Designing a nanobody against the S1 motif domain of Chlamydia pneumoniae ribonuclease R

Target sequence: NKFLQEQPKTTYHAYIITANHEGLSFVVTEFCHEGFIAAAELPKEYSLKKNALPESIPDKMKPGASIKVTIDSVNLLTQKIVWSIA

Starting nanobody: QVQLQESGGGLVQAGGSLRLSCAASGTTISRKNVGWYRQAPGKEREFVAAIMVNYPPVYADSVKGRFTISRDNAKNTVYLQMNSLKPEDTAVYYCAVERRSPYYIFSYLYWGQGTQVTVSS

Co-folded model of the target and the binder:
């Protein structure tokens, strides 16, 4: 029931919390709520290797950097949102 | 039933400081993410900072190093300490708290009424 669950936009604003070889954690500012995208589901320009040096992390992936994200799907049983980079 | 009241805004010269407060009633903020947002005339509302339940605080690049978000759970209040203020920080500042509900899969915000911050050159 979409009226009881959410009224989503197509694109949401987020700020990065952490980025590493496991994936990307961020806060979605429209909801003030955390999200995560696993490395396997990120575009290649957002992937980091194990042992990547901190100075090699692009500025656009550092904590506090802004990104845009979309909701791909919602698992109602687990109440988890599947995010992707917009 | 949820009410958020911002206070502490005002007029300050560039380089100055202000501390904003967001007092909450009808909800307990200790287990919720709380954010500060601002809107200058003719601009979209923008994120400033968030205090997170399970993560360190998050700051927009434009305020990092100058603003500090904190909370006092006993007073059910969130603060934004704003130092080294610039004219570009002039805006109405709003606090907002995430809404957690079994009817919504993710939070949406309850908003305060806003407090004006004006930074003169």
């Amino acid at each position: 029931n979409k009226f009881l669950q959410e009224q989503p936009k197509t694109t949401y604003h987020a700020y990065i919390i952490t980025a590493n070889h496991e994936g990307l954690s961020f806060v979605v500012t429209e909801f003030c709520h955390e999200g995560f995208i696993a490395a396997a589901e990120l575009p290649k320009e957002y992937s980091l290797k194990k042992n990547a040096l901190p100075e090699s992390i692009p500025d656009k992936m550092k904590p506090g950097a802004s990104i845009k994200v979309t909701i791909d799907s919602v698992n109602l049983l687990t109440q988890k949102i599947v995010w992707s980079i917009a | 039933q949820v009410q958020l009241q911002e206070s502490g805004g005002g007029l300050v010269q560039a380089g100055g400081s202000l501390r904003l407060s967001c007092a909450a009633s009808g909800t307990t903020i200790s287990r919720k993410n709380v954010g500060w947002y601002r809107q200058a005339p003719g601009k979209e509302r923008e994120f400033v900072a968030a205090i997170m339940v399970n993560y360190p605080p998050v700051y927009a690049d434009s305020v990092k190093g100058r603003f500090t978000i904190s909370r006092d759970n006993a007073k059910n209040t969130v603060y934004l300490q704003m130092n080294s203020l610039k004219p570009e920080d002039t805006a109405v500042y709003y606090c907002a708290v995430e809404r957690r509900s079994p009817y919504y899969i993710f939070s949406y915000l309850y908003w305060g009424q806003g407090t004006q911050v004006t930074v003169s050159s």

The site spans target strands carrying Tyr15, Ile17, Val27, Cys32, His33, Glu34 and Ile81, and a loop carrying Thr29, Glu30 and Phe31. The nanobody meets it with its framework and all three binding loops, CDR1 to CDR3. Residues are numbered sequentially, without an antibody numbering scheme.

All structures and binding effects here are computed, not measured. Each candidate changes the nanobody and is compared with the reference, the best design so far.

1. Does Leu109His, in CDR3, enhance affinity over the starting reference? Prediction: no, it is greatly diminished. Leucine packs against target Glu30 and Phe31. Histidine keeps the Phe31 contact and hydrogen-bonds to its backbone, but the pose shifts and binder Asn33 loses hold of target Cys32. New hydrogen bonds apparently cannot make up for the disturbed fit.

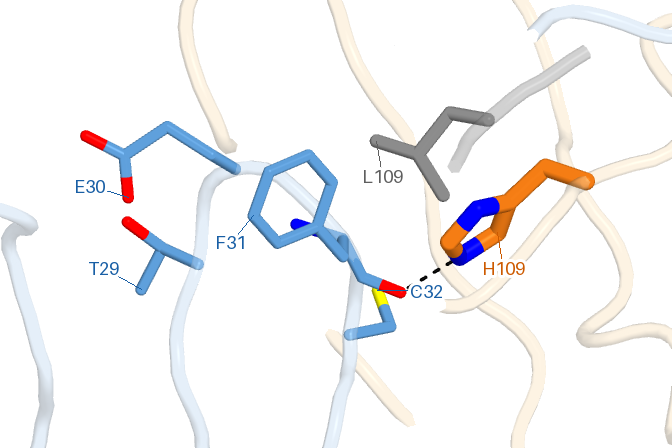
Leu109His beside target Glu30 and Phe31, with the old side chain gray, the new one orange and target residues blue. Only one of the repeated predictions is pictured each time, with dashes for its possible hydrogen bonds; a bond that most other predictions lack is treated as absent in the text.

2. Briefly, what does Ser107Tyr, in CDR3, do to binding? Prediction: it improves it. Serine only grazes target Phe31 and His33, whereas tyrosine rests against His33. The ring probably fills space that serine leaves empty, outweighing contacts lost by binder Met52 and Ile105. This candidate becomes the reference.

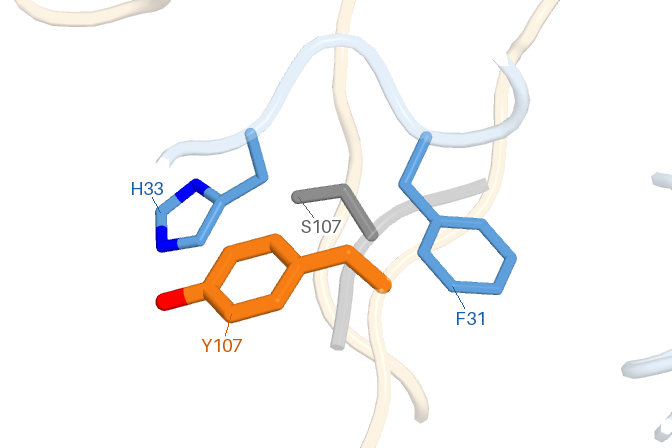
Ser107Tyr beside target Phe31 and His33.

3. How does Val58Asp, in CDR2, affect binding? Prediction: a steep decline. Valine lies against target Tyr15 and Val27; with aspartate, no reliable binding pose emerges. Burying a charge on this hydrophobic patch is likely to be costly.

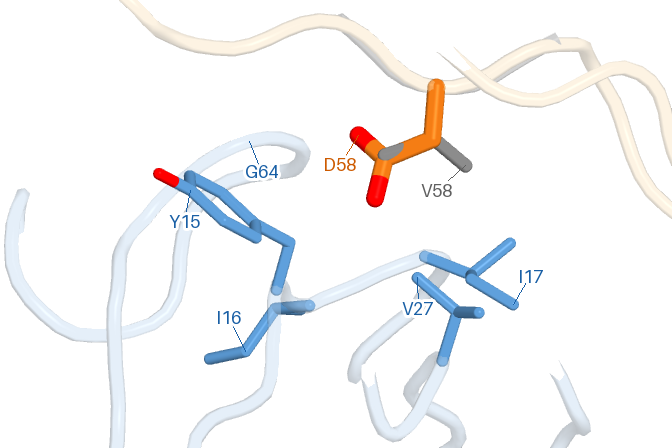
Val58Asp near target Tyr15 and Val27, with the variant laid onto the earlier pose.

4. Do Asn33Phe, in CDR1, and Tyr107Arg, in CDR3, together strengthen binding? Prediction: no, it gets much weaker. In the reference, binder Asn33 hydrogen-bonds to target Glu34 and the backbone of Cys32, while binder Tyr107 lies against target His33. The candidate gives up both the amide and the tyrosine ring and has no dependable pose, so the two effects cannot be separated.

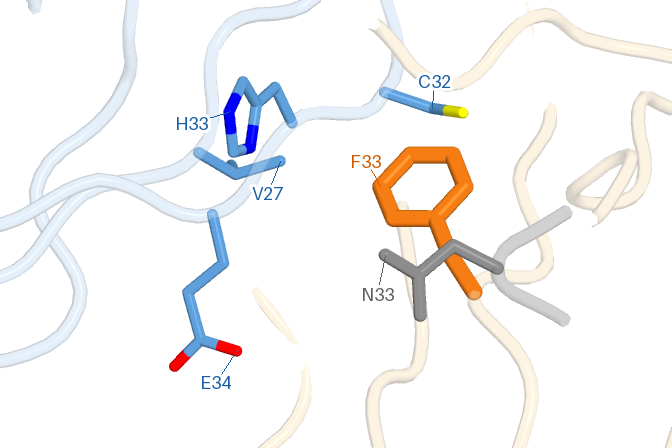
Asn33Phe near target Cys32, His33 and Glu34.

5. Do Phe106Ile and Leu109Lys, both in CDR3, leave affinity intact? Prediction: no, it drops sharply. Phenylalanine sits against target Phe31, Ile71 and Ile81, but isoleucine finds no lasting contact. Lysine trades leucine's packing on target Glu30 and Cys32 for hydrogen bonds to the Glu30 and Phe31 backbone, and the pose moves. Either change may be responsible, though this echoes the polar replacement in candidate 1.

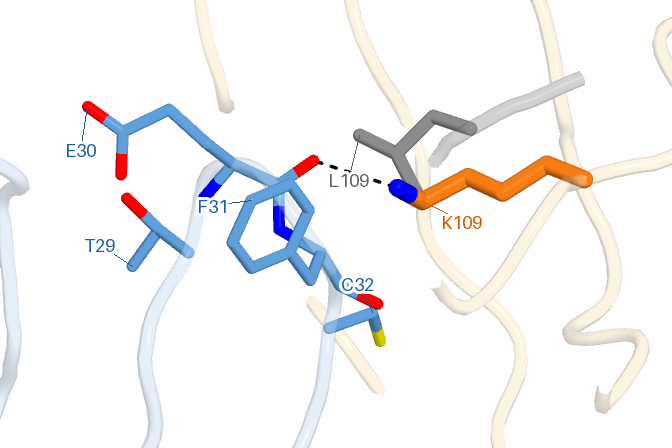
Leu109Lys beside target Glu30, Phe31 and Cys32.

6. Does Gly35Asp, in CDR1, enhance affinity? Prediction: no, it is greatly diminished. Glycine just brushes target Cys32, and with aspartate the complex cannot be placed with confidence. There may be too little room here for a charged side chain.

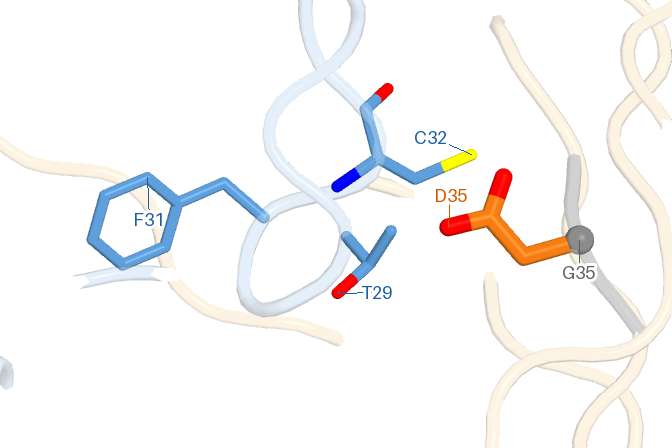
Gly35Asp near target Thr29, Phe31 and Cys32, with the variant laid onto the earlier pose.

7. What does Tyr104Trp, in CDR3, do to binding? Prediction: essentially nothing. Tyrosine hardly reaches target Gln79, while the larger tryptophan leans on it. Extra contact with this polar side chain seems to be worth little, and the reference keeps tyrosine.

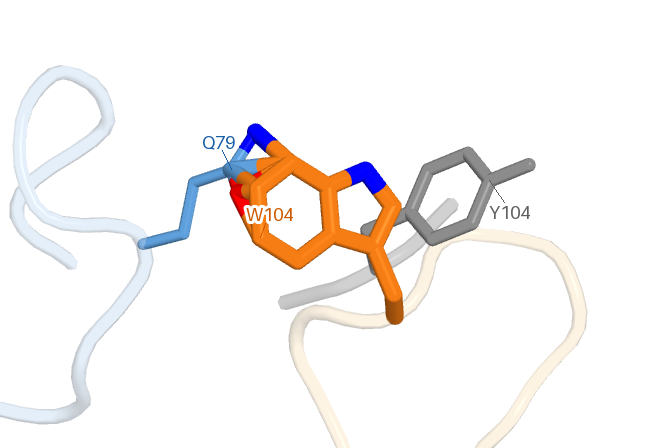
Tyr104Trp beside target Gln79.

8. What is the consequence of Asn33Leu, in CDR1, for binding? Prediction: a large decline. Leucine touches target Val27, Cys32, His33 and Glu34, but its side chain cannot make asparagine's hydrogen bonds. The pose shifts, and binder residues 55, 106 and 109 each lose a contact. Although the two residues are similar in size, nonpolar packing appears a poor substitute for the amide.

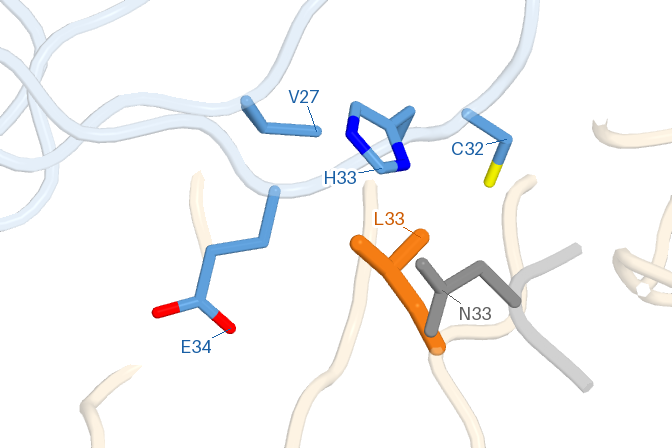
Asn33Leu among target Val27, Cys32, His33 and Glu34.

9. Does Tyr55Lys, in CDR2, strengthen binding? Prediction: yes, it does. Tyrosine packs against target Ile17 and Glu34. Lysine keeps the Ile17 contact and adds a salt bridge to Glu34, plausibly because its hydrocarbon stem and charged tip suit these two neighbours. Binder Met52 gains contact with both, while binder Asn33 gives up its hydrogen bond to target Glu34. This candidate becomes the reference.

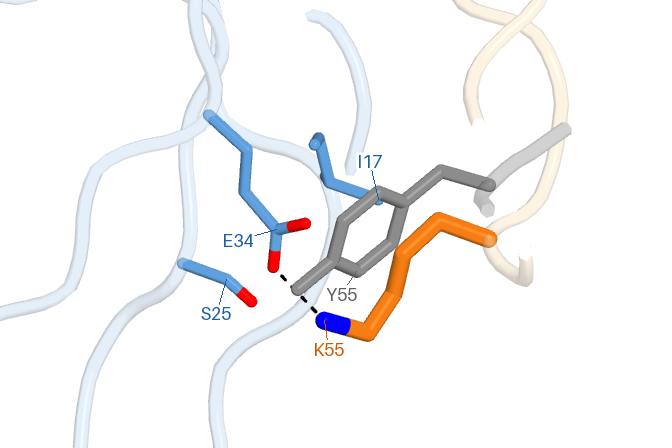
Tyr55Lys beside target Ile17 and Glu34.

10. Does Asn33Phe alone, in CDR1, leave affinity intact? Prediction: no, it drops sharply. Asparagine still touches target Cys32 and hydrogen-bonds to its backbone, whereas phenylalanine yields no convincing pose. This change could therefore account for candidate 4 by itself. Taken with the leucine result, it suggests that the backbone hydrogen bond is an anchor.

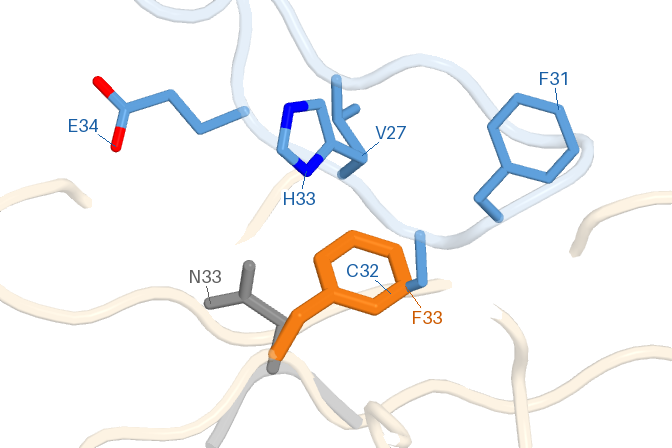
Asn33Phe near target Val27, Cys32 and Glu34, with the variant laid onto the earlier pose.

11. Does Met52Val, in CDR2, enhance affinity? Prediction: no, it is comparable. Methionine spans target Ile17, Val27 and Glu34. The shorter valine reaches only Val27, while binder Lys55 gains a hydrogen bond to target Ser25. Covering Val27 may be enough, or the new bond may offset the loss. Methionine stays.

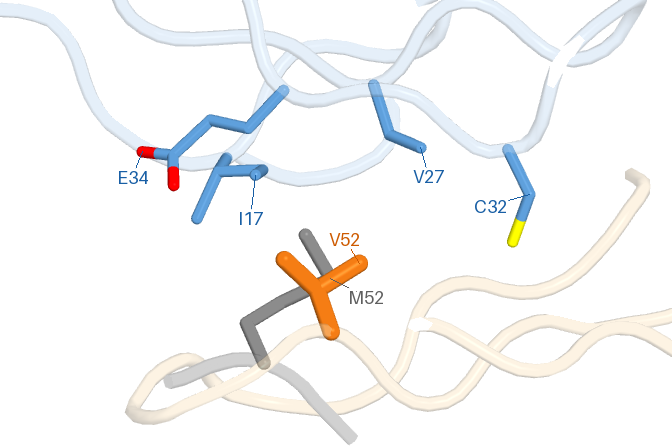
Met52Val near target Ile17, Val27 and Glu34.

12. What do Val58Arg, in CDR2, and Tyr107Leu, in CDR3, do to binding? Prediction: they impair it severely. Valine covers target Tyr15 and Val27, and tyrosine now touches target Phe31, His33 and Ile81. With both replaced, no trustworthy pose is found. A charge at binder position 58 recalls candidate 3, but losing the ring could also contribute.

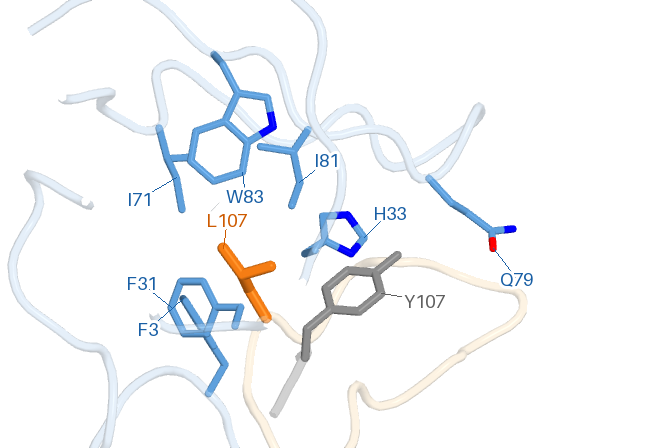
Tyr107Leu near target Phe31, His33 and Ile81.

13. How does Tyr104Asn, in CDR3, affect binding? Prediction: little or no change. Neither tyrosine nor asparagine holds a consistent contact with the target. Since tryptophan is also tolerated, this position seems peripheral in the current pose. The reference stands.

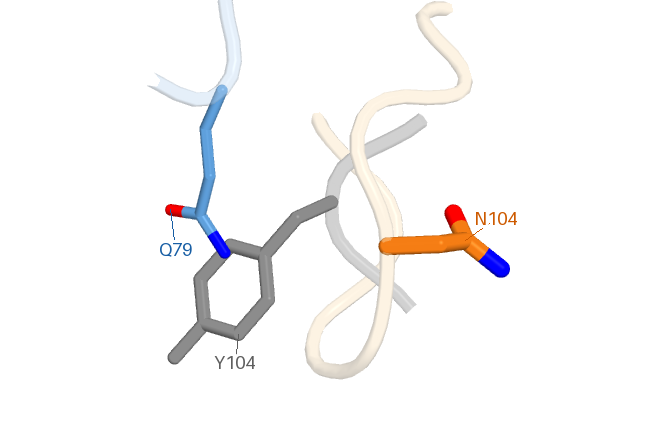
Tyr104Asn near target Gln79.

14. Do Tyr103Trp and Phe106Met, both in CDR3, strengthen binding? Prediction: no, it stays about the same. Neither ring at position 103 engages the target steadily. Binder Phe106 touches only target Phe3 in this reference, and methionine loses that contact, which suggests it contributes little. Neither change is kept.

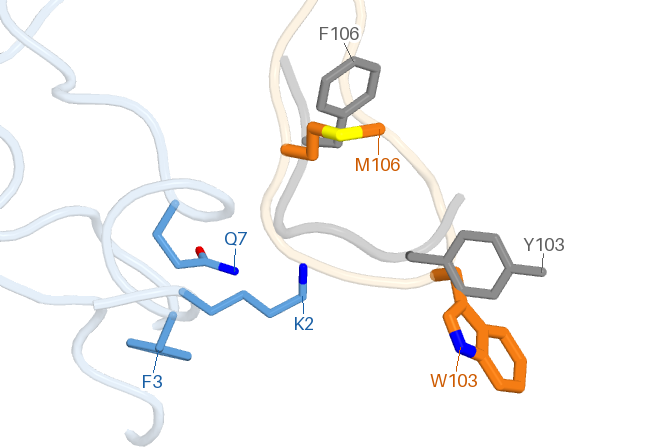
Tyr103Trp and Phe106Met near target Lys2, Phe3 and Gln7.

15. Does Phe106Trp, in CDR3, leave affinity intact? Prediction: yes, it is about the same. The larger ring exchanges target Phe3 for Phe31 and Ile71. These contacts look suitable for tryptophan and do not explain the lack of a gain. Phenylalanine stays.

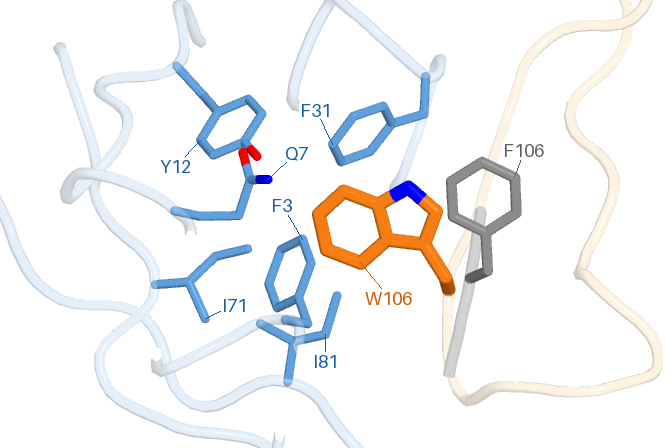
Phe106Trp near target Phe3, Phe31 and Ile71.

16. Do Val58Gly, in CDR2, and Ile105Pro, in CDR3, enhance affinity? Prediction: yes, it is enhanced. Glycine gives up valine's packing on target Tyr15 and Val27, but its backbone hydrogen-bonds to Tyr15. Proline lies against target Phe31, whereas isoleucine touches Val74. The pose shifts: binder Tyr104 meets target Ile71, the backbone of binder Pro102 bonds to target Gln79, and binder Met52 exchanges target Ile17 and Glu34 for Cys32. Glycine may allow a closer approach and proline may stiffen the loop, but neither can be credited separately. This candidate becomes the reference.

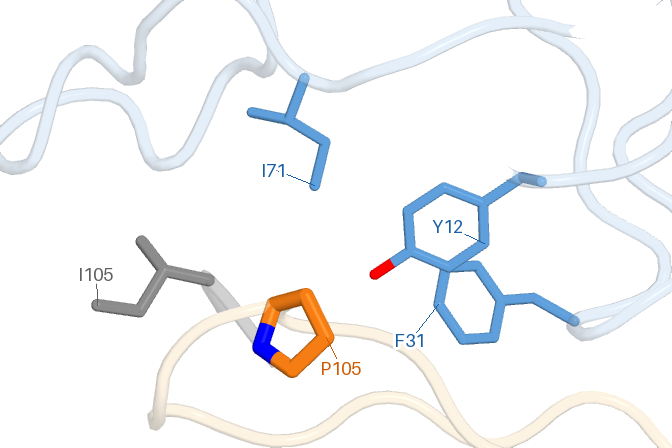
Ile105Pro near target Tyr12, Phe31 and Ile71, with the old binder laid onto the new pose.

The best design overall is candidate 16, which carries Tyr55Lys, Val58Gly, Ile105Pro and Ser107Tyr. It is predicted to bind far better than the starting nanobody, and its interface is modelled with confidence.

Final nanobody: QVQLQESGGGLVQAGGSLRLSCAASGTTISRKNVGWYRQAPGKEREFVAAIMVNKPPGYADSVKGRFTISRDNAKNTVYLQMNSLKPEDTAVYYCAVERRSPYYPFYYLYWGQGTQVTVSS

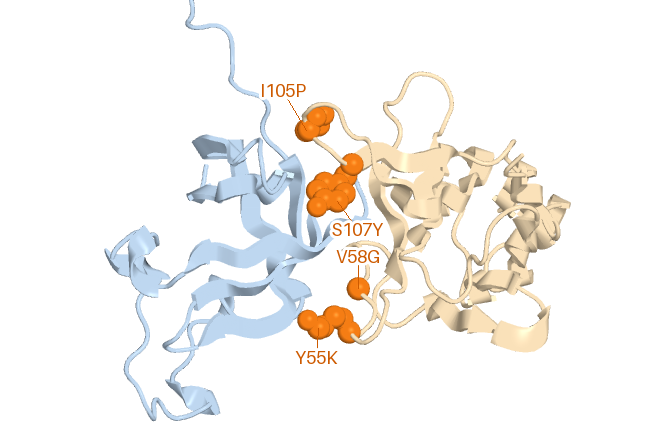
The final complex, with the target pale blue, the binder pale orange and side chains that differ from the start as orange spheres.

What does this target want from a binder? At the centre, the predictions favor asparagine at binder position 33, hydrogen-bonded to the backbone of target Cys32, with glycine nearby at binder position 35. They favor tyrosine at 107 against target Phe31, His33 and Ile81, leucine at 109 against target Glu30 and Phe31, and lysine at 55 to pair with target Glu34 while covering Ile17. Binder Tyr37 and Glu98 hydrogen-bond to target Thr29 and His33, and binder Phe47 covers target Tyr15, though none of these three is varied.

Facing target Tyr15 and Val27, the predictions favor uncharged side chains: methionine or valine at binder position 52, and something small at 58, best of all glycine accompanied by proline at 105. Binder positions 103, 104 and 106 accept some substitutions before that shift in pose, but may be less forgiving afterwards, when Tyr104 and Phe106 cover target Ile71, Val74 and Ile81 between them.

The predictions argue against hydrophobic replacements for binder Asn33, aspartate at 35, a charge at 58 and polar replacements for binder Leu109. An added contact is no guarantee of better predicted binding, especially when it displaces an existing anchor.